Nanobody variants against a bacterial UPF0033 domain-containing protein

The nanobody covered a surface of a bacterial UPF0033 domain-containing protein made up of a β-strand, the loop following it and a neighbouring helix, where acidic side chains lay among aromatic and aliphatic ones. All structures and binding effects described here were computed, not measured.

Target sequence: MTAQTDPQLDTANITPDYNLEIFGESCPYPAVATLEAMESLKKGEILEVVTDCGQSINNIPPDARNHGYTMLSIEQNGPHIRYLIRR

Starting nanobody sequence: EVQLVESGGGLVQPGGSLRLSCAASGFIFRRYVMGWFRQAPGQEREFVALIRRGDGITDYEDSAKGRFTISRDNAKNTVYLQMNSLKPEDTGVYFCAAALIISRYAEHYAYWGQGTQVTVSS

Folding the sequences together gives this model.
């Protein structure tokens, strides 16, 4: 899956402040871990989350909206989904 | 109850070696980034090394590169720090810590051990 780009919001050039990688875990753990990690960030900081849980698309984006975080990017590369989330 | 218990500290001459161990319990070890920090009296805790979960990729502060090796054994819930070519500047209390995110900053680590003393002196 190629990265989505918006000329005004080119997420391919965004460097995340921190990274969370979650592989080989059962859902919904990737979403739980994402929320816990986001709580440790300061306002405006960006977390990159990479997971092999396809169902995380049903949890992570709604969780981000519900907590007032900004979902900057969602990219699927084969078995992996990559999220960029700003606190 | 979460516990991180460090061991392997001691007194060693400059140029010597020590191997630190940190036994973890009370949490799912494989899910955490593990790190080592050190603290000299009157100073803040300094990042020494971390090892990522999963792929086991490591990161080191500059003075530790080439001298220290962090490793982990998920079957034993243990993280290690092999310290070679020790210098007096390495003296301090070494703490084991656990975090979800990959970070060199102590404030991102949720669990901490009580520390083990390393003294490098002739």
């Amino acid at each position: 899956m190629t990265a989505q780009t918006d000329p005004q919001l080119d997420t391919a050039n965004i460097t995340p402040d921190y990274n969370l990688e979650i592989f080989g875990e059962s859902c919904p753990y990737p979403a739980v871990a994402t929320l816990e990690a986001m709580e440790s960030l300061k306002k405006g900081e960006i977390l990159e989350v990479v997971t092999d849980c396809g169902q995380s698309i049903n949890n992570i984006p709604p969780d981000a909206r519900n907590h007032g975080y900004t979902m900057l990017s969602i990219e699927q590369n084969g078995p992996h989904i990559r999220y960029l989330i700003r606190r | 109850e979460v516990q991180l218990v460090e061991s392997g500290g001691g007194l060693v001459q400059p140029g010597g070696s020590l191997r630190l161990s940190c036994a973890a319990s009370g949490f799912i070890f494989r899910r955490y980034v593990m790190g080592w920090f050190r603290q000299a009296p009157g100073q803040e805790r300094e990042f020494v090394a971390l090892i990522r979960r999963g792929d086991g990729i490591t990161d080191y502060e500059d003075s530790a590169k080439g001298r220290f090796t962090i490793s982990r054994d998920n079957a034993k819930n243990t993280v290690y720090l092999q310290m070679n070519s020790l210098k007096p500047e390495d003296t301090g209390v070494y703490f084991c810590a656990a975090a979800l995110i990959i970070s060199r900053y102590a404030e991102h680590y949720a669990y901490w051990g009580q520390g083990t003393q390393v003294t490098v002196s002739s």

Residues are numbered sequentially along each chain, without an antibody numbering scheme. Every mutation was in the nanobody, and each mutant was compared with the parent sequence, meaning the best design up to that point.

I102S altered a CDR3 isoleucine that lay against target Asn19 and shared a backbone hydrogen bond with it. The mutant ranked better and became the parent sequence. Serine kept that bond and added its own to the Asn19 backbone, while nanobody Arg52 and His108 gained contacts with target Glu21 and Ser40, respectively. Removing a branched hydrophobic group from a polar spot may have helped.

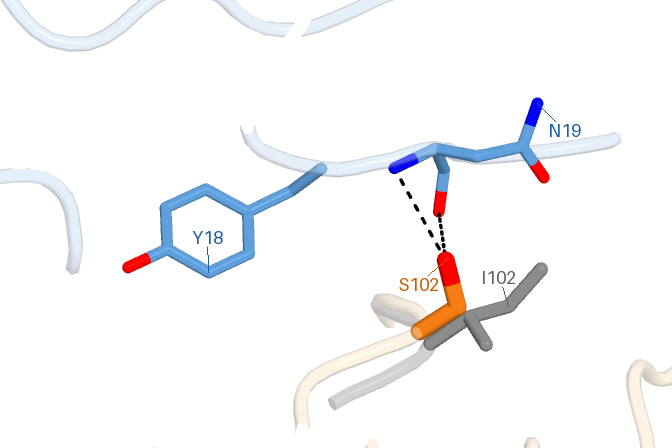
I102S beside target Tyr18 and Asn19, with the old side chain gray, the new one orange and target residues blue. Throughout, dashed lines are the polar contacts of just the one model drawn; a bond that most other predictions lack is treated as absent in the text.

D55H replaced a CDR2 aspartate close to the like-charged target Glu21. Predicted binding was essentially unchanged, and Asp55 stayed. Histidine found no stable partner, suggesting that removing the repulsion was not enough by itself.

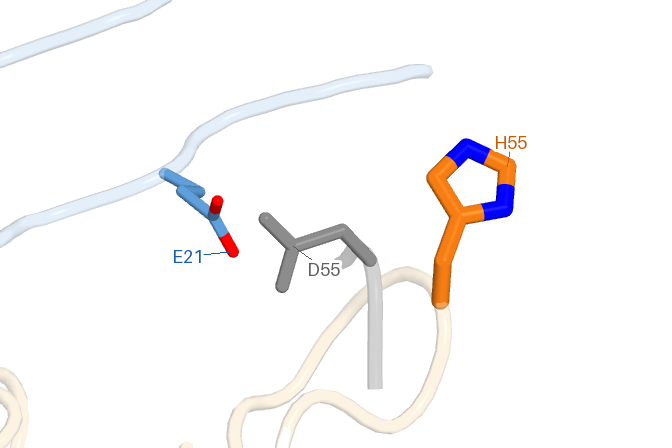
D55H near target Glu21.

In CDR3, Ile101 rested against target Tyr18 and Ala37, and I101L exchanged it for its isomer. The mutant ranked far worse and was set aside. It could not be placed reliably on the target, so a requirement for isoleucine's particular branching was only an inference.

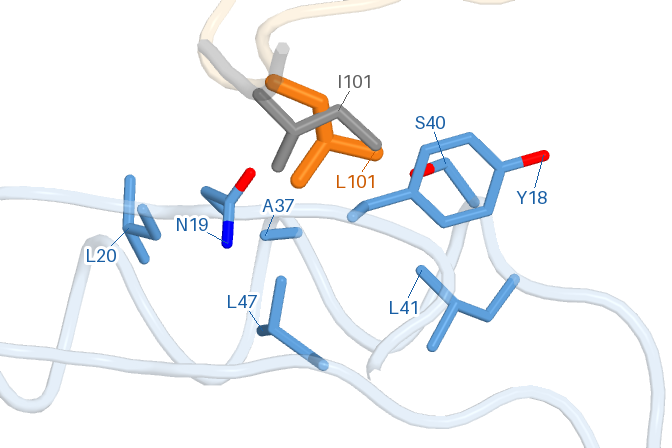
I101L among target residues including Tyr18, Leu20 and Ala37.

H108D put an acid in place of the CDR3 histidine that touched target Tyr18 and Ser40 and hydrogen-bonded to the Ser40 backbone. This was predicted to impair binding severely. No dependable binding geometry emerged, but aspartate offers neither a ring nor a side-chain hydrogen-bond donor, and either loss could have mattered.

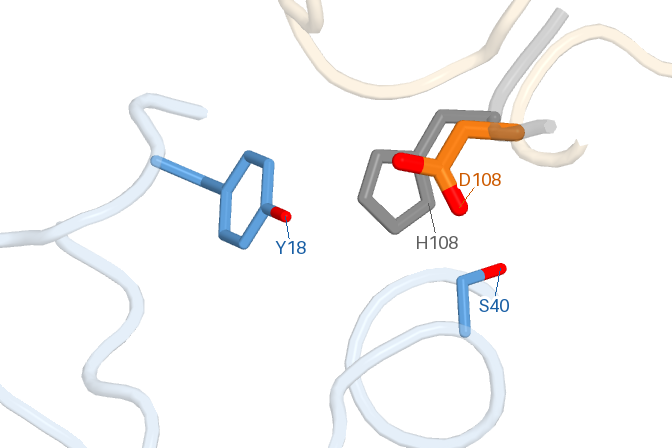
H108D with target Tyr18 and Ser40.

R53S shortened a CDR2 arginine that leaned on target Glu21 and hydrogen-bonded to its backbone. The modelled interface improved greatly, and the mutation was carried forward. Serine only grazed Glu21 in this model, so its contacts did not explain the gain. A smaller residue possibly let the loop settle more easily against the strand.

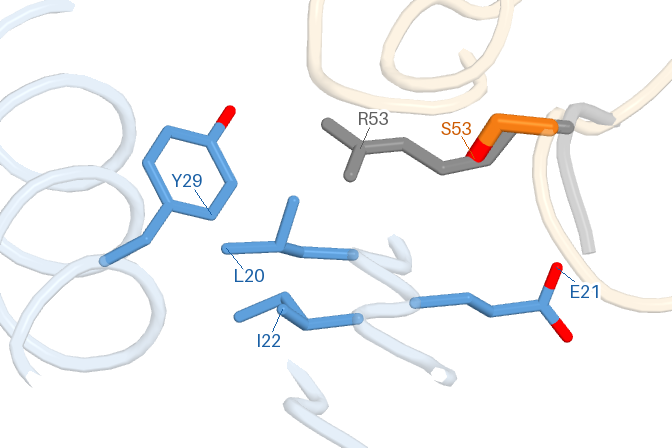
R53S near target Leu20, Glu21, Ile22 and Tyr29.

Ser103 of CDR3, which sat against target Tyr18, became valine in S103V. The predicted effect was strongly negative. The model gave no trustworthy arrangement of the complex, perhaps because a branched side chain needed more room than the tyrosine allowed.

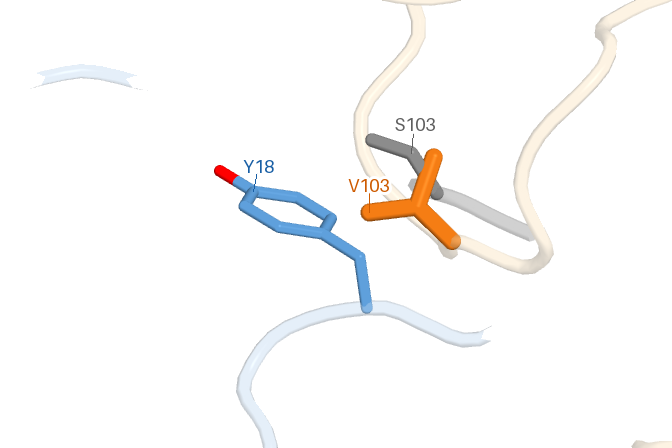
S103V next to target Tyr18.

I101P introduced proline where isoleucine contacted target Tyr18 and Ala37. The modelled interface deteriorated sharply. Proline reached Ala37 but not Tyr18, and the backbones of nanobody Gly54 and Asp55 lost their hydrogen bonds to target Glu21. Its short, rigid ring may have shifted the fit of both loops, which a new bond from nanobody Ser102 to target Asn19 did not offset.

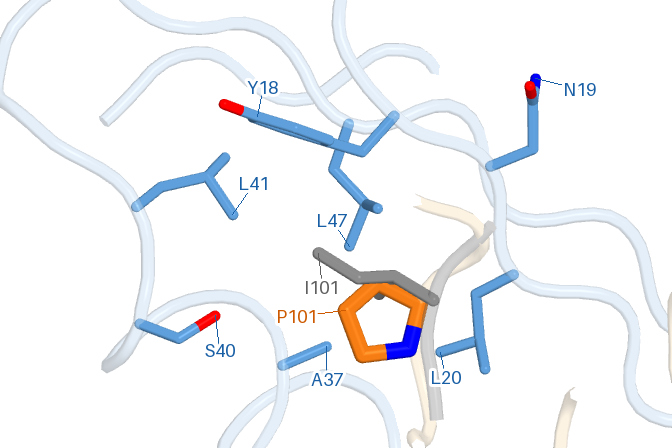
I101P amid target residues including Tyr18, Ala37 and Leu41.

L100Y enlarged the CDR3 leucine lying against Glu36 of the target helix. The mutation was expected to hurt binding considerably. Tyrosine still touched Glu36, leaving no clear cause in the contacts, although its rigid ring may have fitted the helix surface poorly.

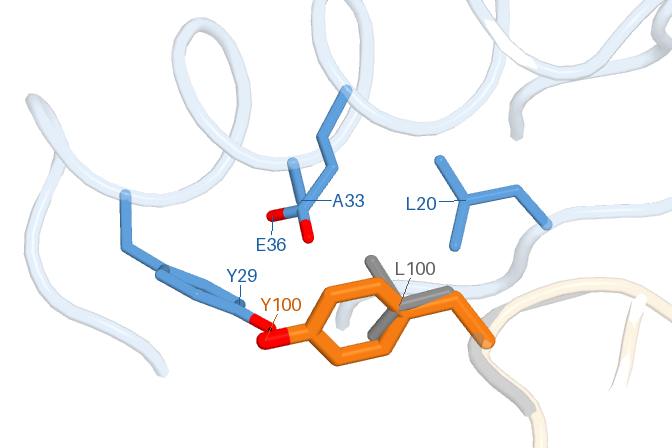
L100Y with target Leu20, Tyr29, Ala33 and Glu36.

S102A removed the hydroxyl through which Ser102 bonded to the backbone of target Asn19. The mutant ranked about level with the parent sequence, which was retained. Alanine preserved the backbone-to-backbone bond, implying that serine's earlier advantage owed more to the loss of isoleucine than to the hydroxyl.

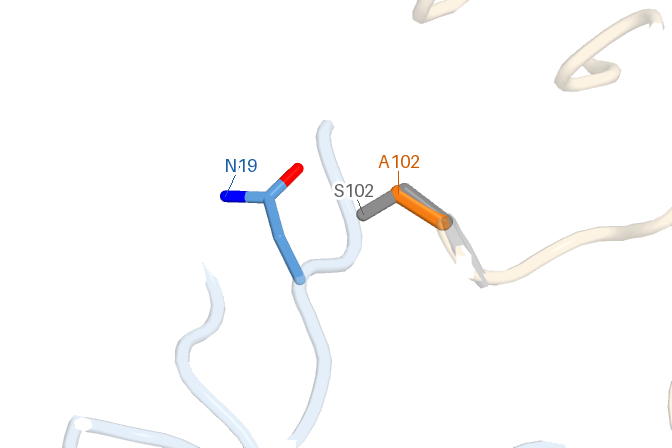
S102A beside target Asn19.

S102N substituted an amide for the same serine, which engaged target Asn19 through both backbone and side chain. It was predicted to improve binding and entered the parent sequence. Asparagine maintained those bonds and also nestled against target Tyr18 and Asn19. This longer polar reach apparently outweighed the contacts lost between nanobody Ile101 and target Ala37, and between nanobody Tyr105 and target Tyr18.

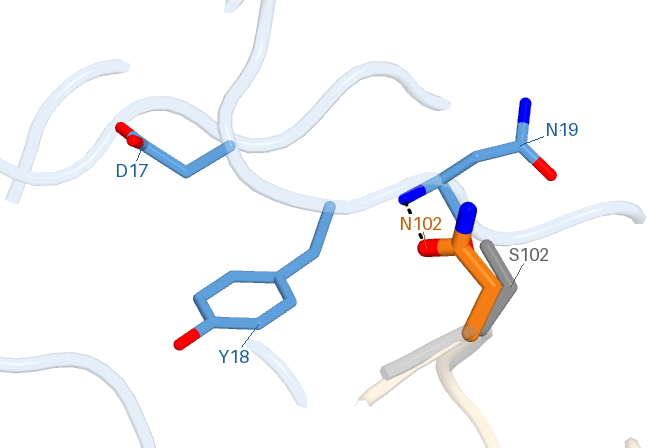
S102N alongside target Asp17, Tyr18 and Asn19.

D55S changed the aspartate whose backbone now bonded to target Glu21 while its charge remained close to that acid. The predicted effect was positive, and Ser55 was kept. Serine retained the backbone bond and added a side-chain hydrogen bond to Glu21, and nanobody Arg52 gained one to target Asn19. Unlike histidine in an earlier background, serine seemed to turn a repulsion into an attraction.

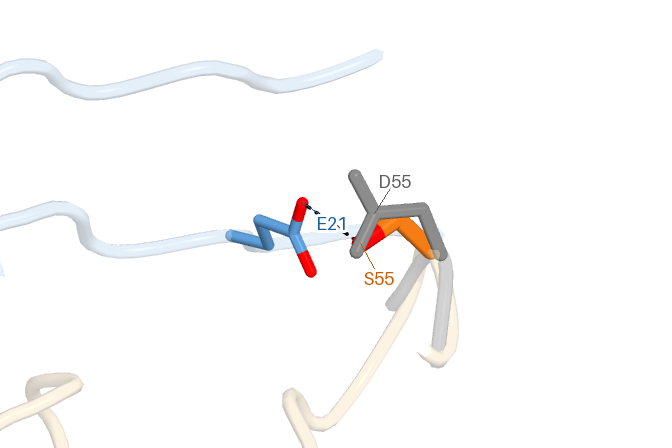
D55S next to target Glu21.

L100D placed a carboxylate where leucine had met target Glu36. The mutant ranked much worse. Aspartate brought negative charge close to Glu36, and repulsion together with lost nonpolar packing was the likely cause. Nanobody Gly54 and Asn102 also lost contacts with target Glu21 and Tyr18, respectively, although Ile101 regained target Ala37.

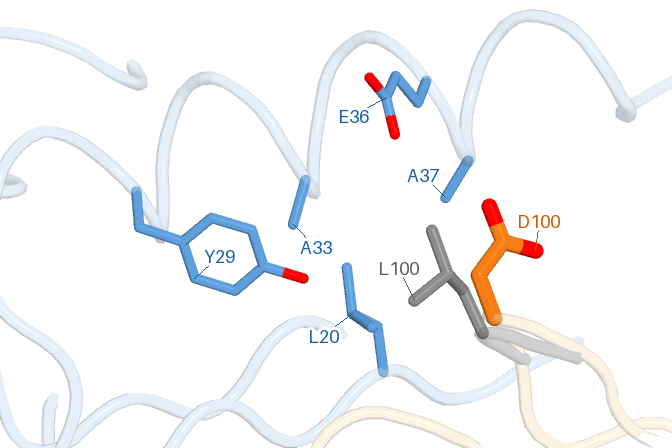
L100D near target residues including Ala33, Glu36 and Ala37.

R31H replaced a CDR1 arginine that lay along target Glu25 and Tyr29 and formed a salt bridge with Glu25. A large loss of binding was predicted. Histidine still touched both residues, hydrogen-bonded to Glu25 and reached target Ile22, but these contacts apparently could not substitute for a full positive charge beside the acidic loop.

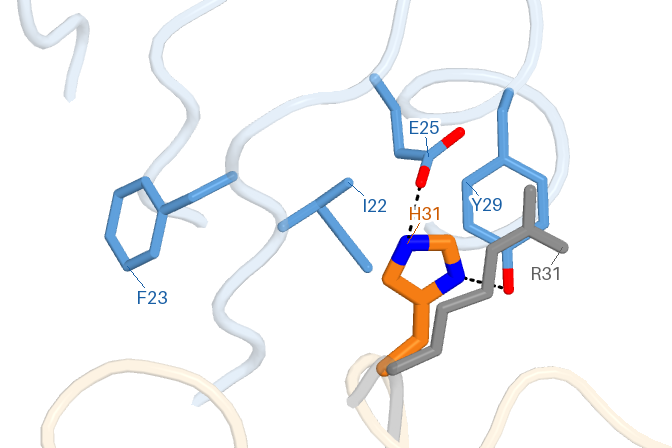
R31H with target Ile22, Phe23, Glu25 and Tyr29.

S55Y set an aromatic ring where serine held target Glu21 through backbone and hydroxyl. The modelled interface deteriorated, so serine remained. Tyrosine contacted target Phe23 and His80 and hydrogen-bonded to the latter, but gave up the bonds to Glu21, which were probably worth more.

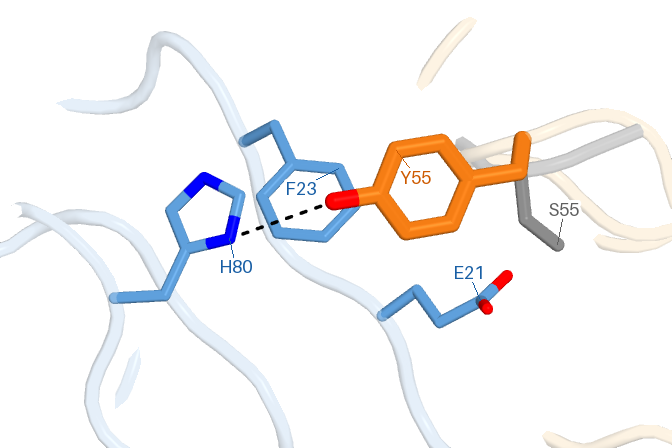
S55Y among target Glu21, Phe23 and His80.

I101L was tested again in the updated parent sequence, where Ile101 rested on target Tyr18 alone. It was expected to hurt binding badly. Leucine touched both Tyr18 and Ala37 of the target, but nanobody Asn102 lost its contact with Tyr18. Moving the branch point may have disturbed the neighbouring part of the loop.

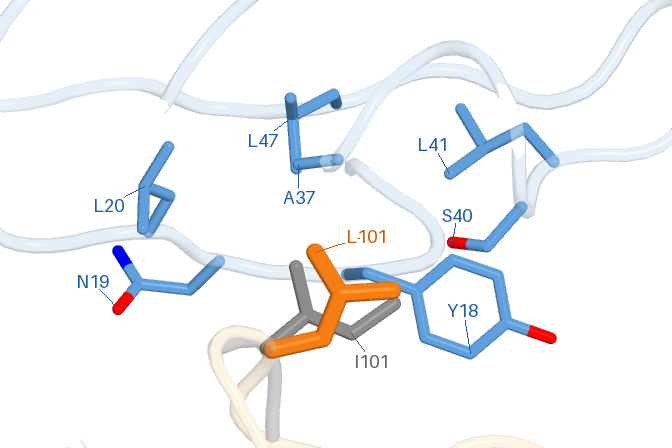
I101L with surrounding target residues, including Tyr18, Asn19 and Ala37.

H108V exchanged the histidine that bridged target Tyr18 and Ser40 for a small hydrophobic residue. This mutant ranked far below the parent sequence. Valine only brushed Tyr18 and lost Ser40, while nanobody Arg52, Gly54 and Asn102 also lost contacts. Together with H108D, this suggested a need for histidine's combination of ring and hydrogen-bond donor.

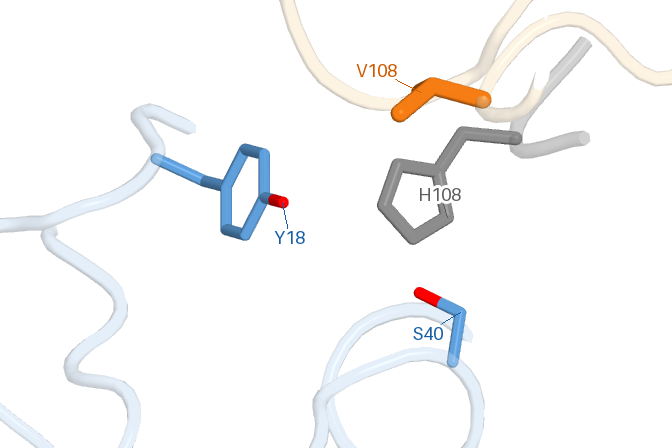
H108V beside target Tyr18 and Ser40.

R30V changed the other CDR1 arginine that formed a salt bridge with target Glu25. The predicted effect was neutral, and Arg30 was retained. Valine made no persistent contact, and nanobody Ser53 lost a hydrogen bond that it had by then formed with the backbone of target Glu21. Arg31 may have sufficed as a partner for Glu25.

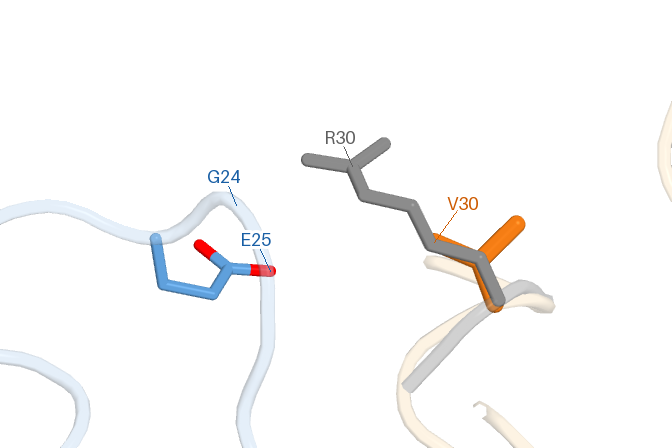
R30V near target Gly24 and Glu25.

The best design overall carried R53S, D55S and I102N relative to the start. It ranked far better than the starting nanobody, and its interface was predicted with confidence.

Final sequence: EVQLVESGGGLVQPGGSLRLSCAASGFIFRRYVMGWFRQAPGQEREFVALIRSGSGITDYEDSAKGRFTISRDNAKNTVYLQMNSLKPEDTGVYFCAAALINSRYAEHYAYWGQGTQVTVSS

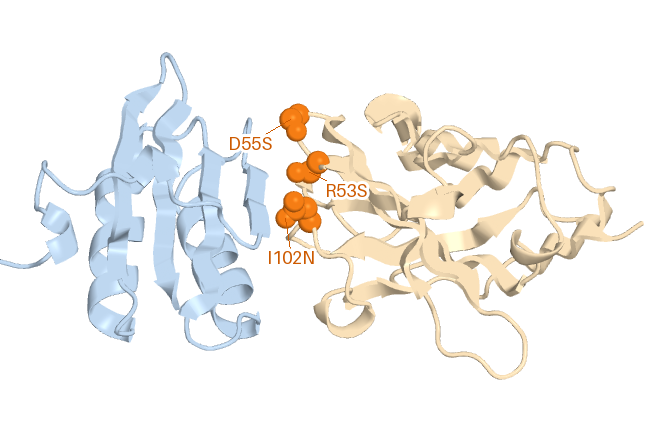
The whole final complex, with the target pale blue, the nanobody pale orange and side chains that differ from the start as orange spheres.

The predictions favored a binder that followed the target strand with hydrogen bonds and fitted closely around target Tyr18. In CDR3, this meant asparagine at 102 against target Asn19, isoleucine at 101 and a small serine at 103 on Tyr18, histidine at 108 reaching target Ser40, and an aliphatic leucine at 100 beside target Glu36. In CDR2, serines at 53 and 55 suited target Glu21, alongside a salt bridge from Arg52, which was never varied. In CDR1, target Glu25 called for a positive charge at 31, whereas position 30 tolerated valine. The predictions disfavored acids at 55, 100 and 108, tyrosine at 55 and 100, arginine at 53, histidine at 31, valine at 103 and 108, and even a conservative change of shape at 101.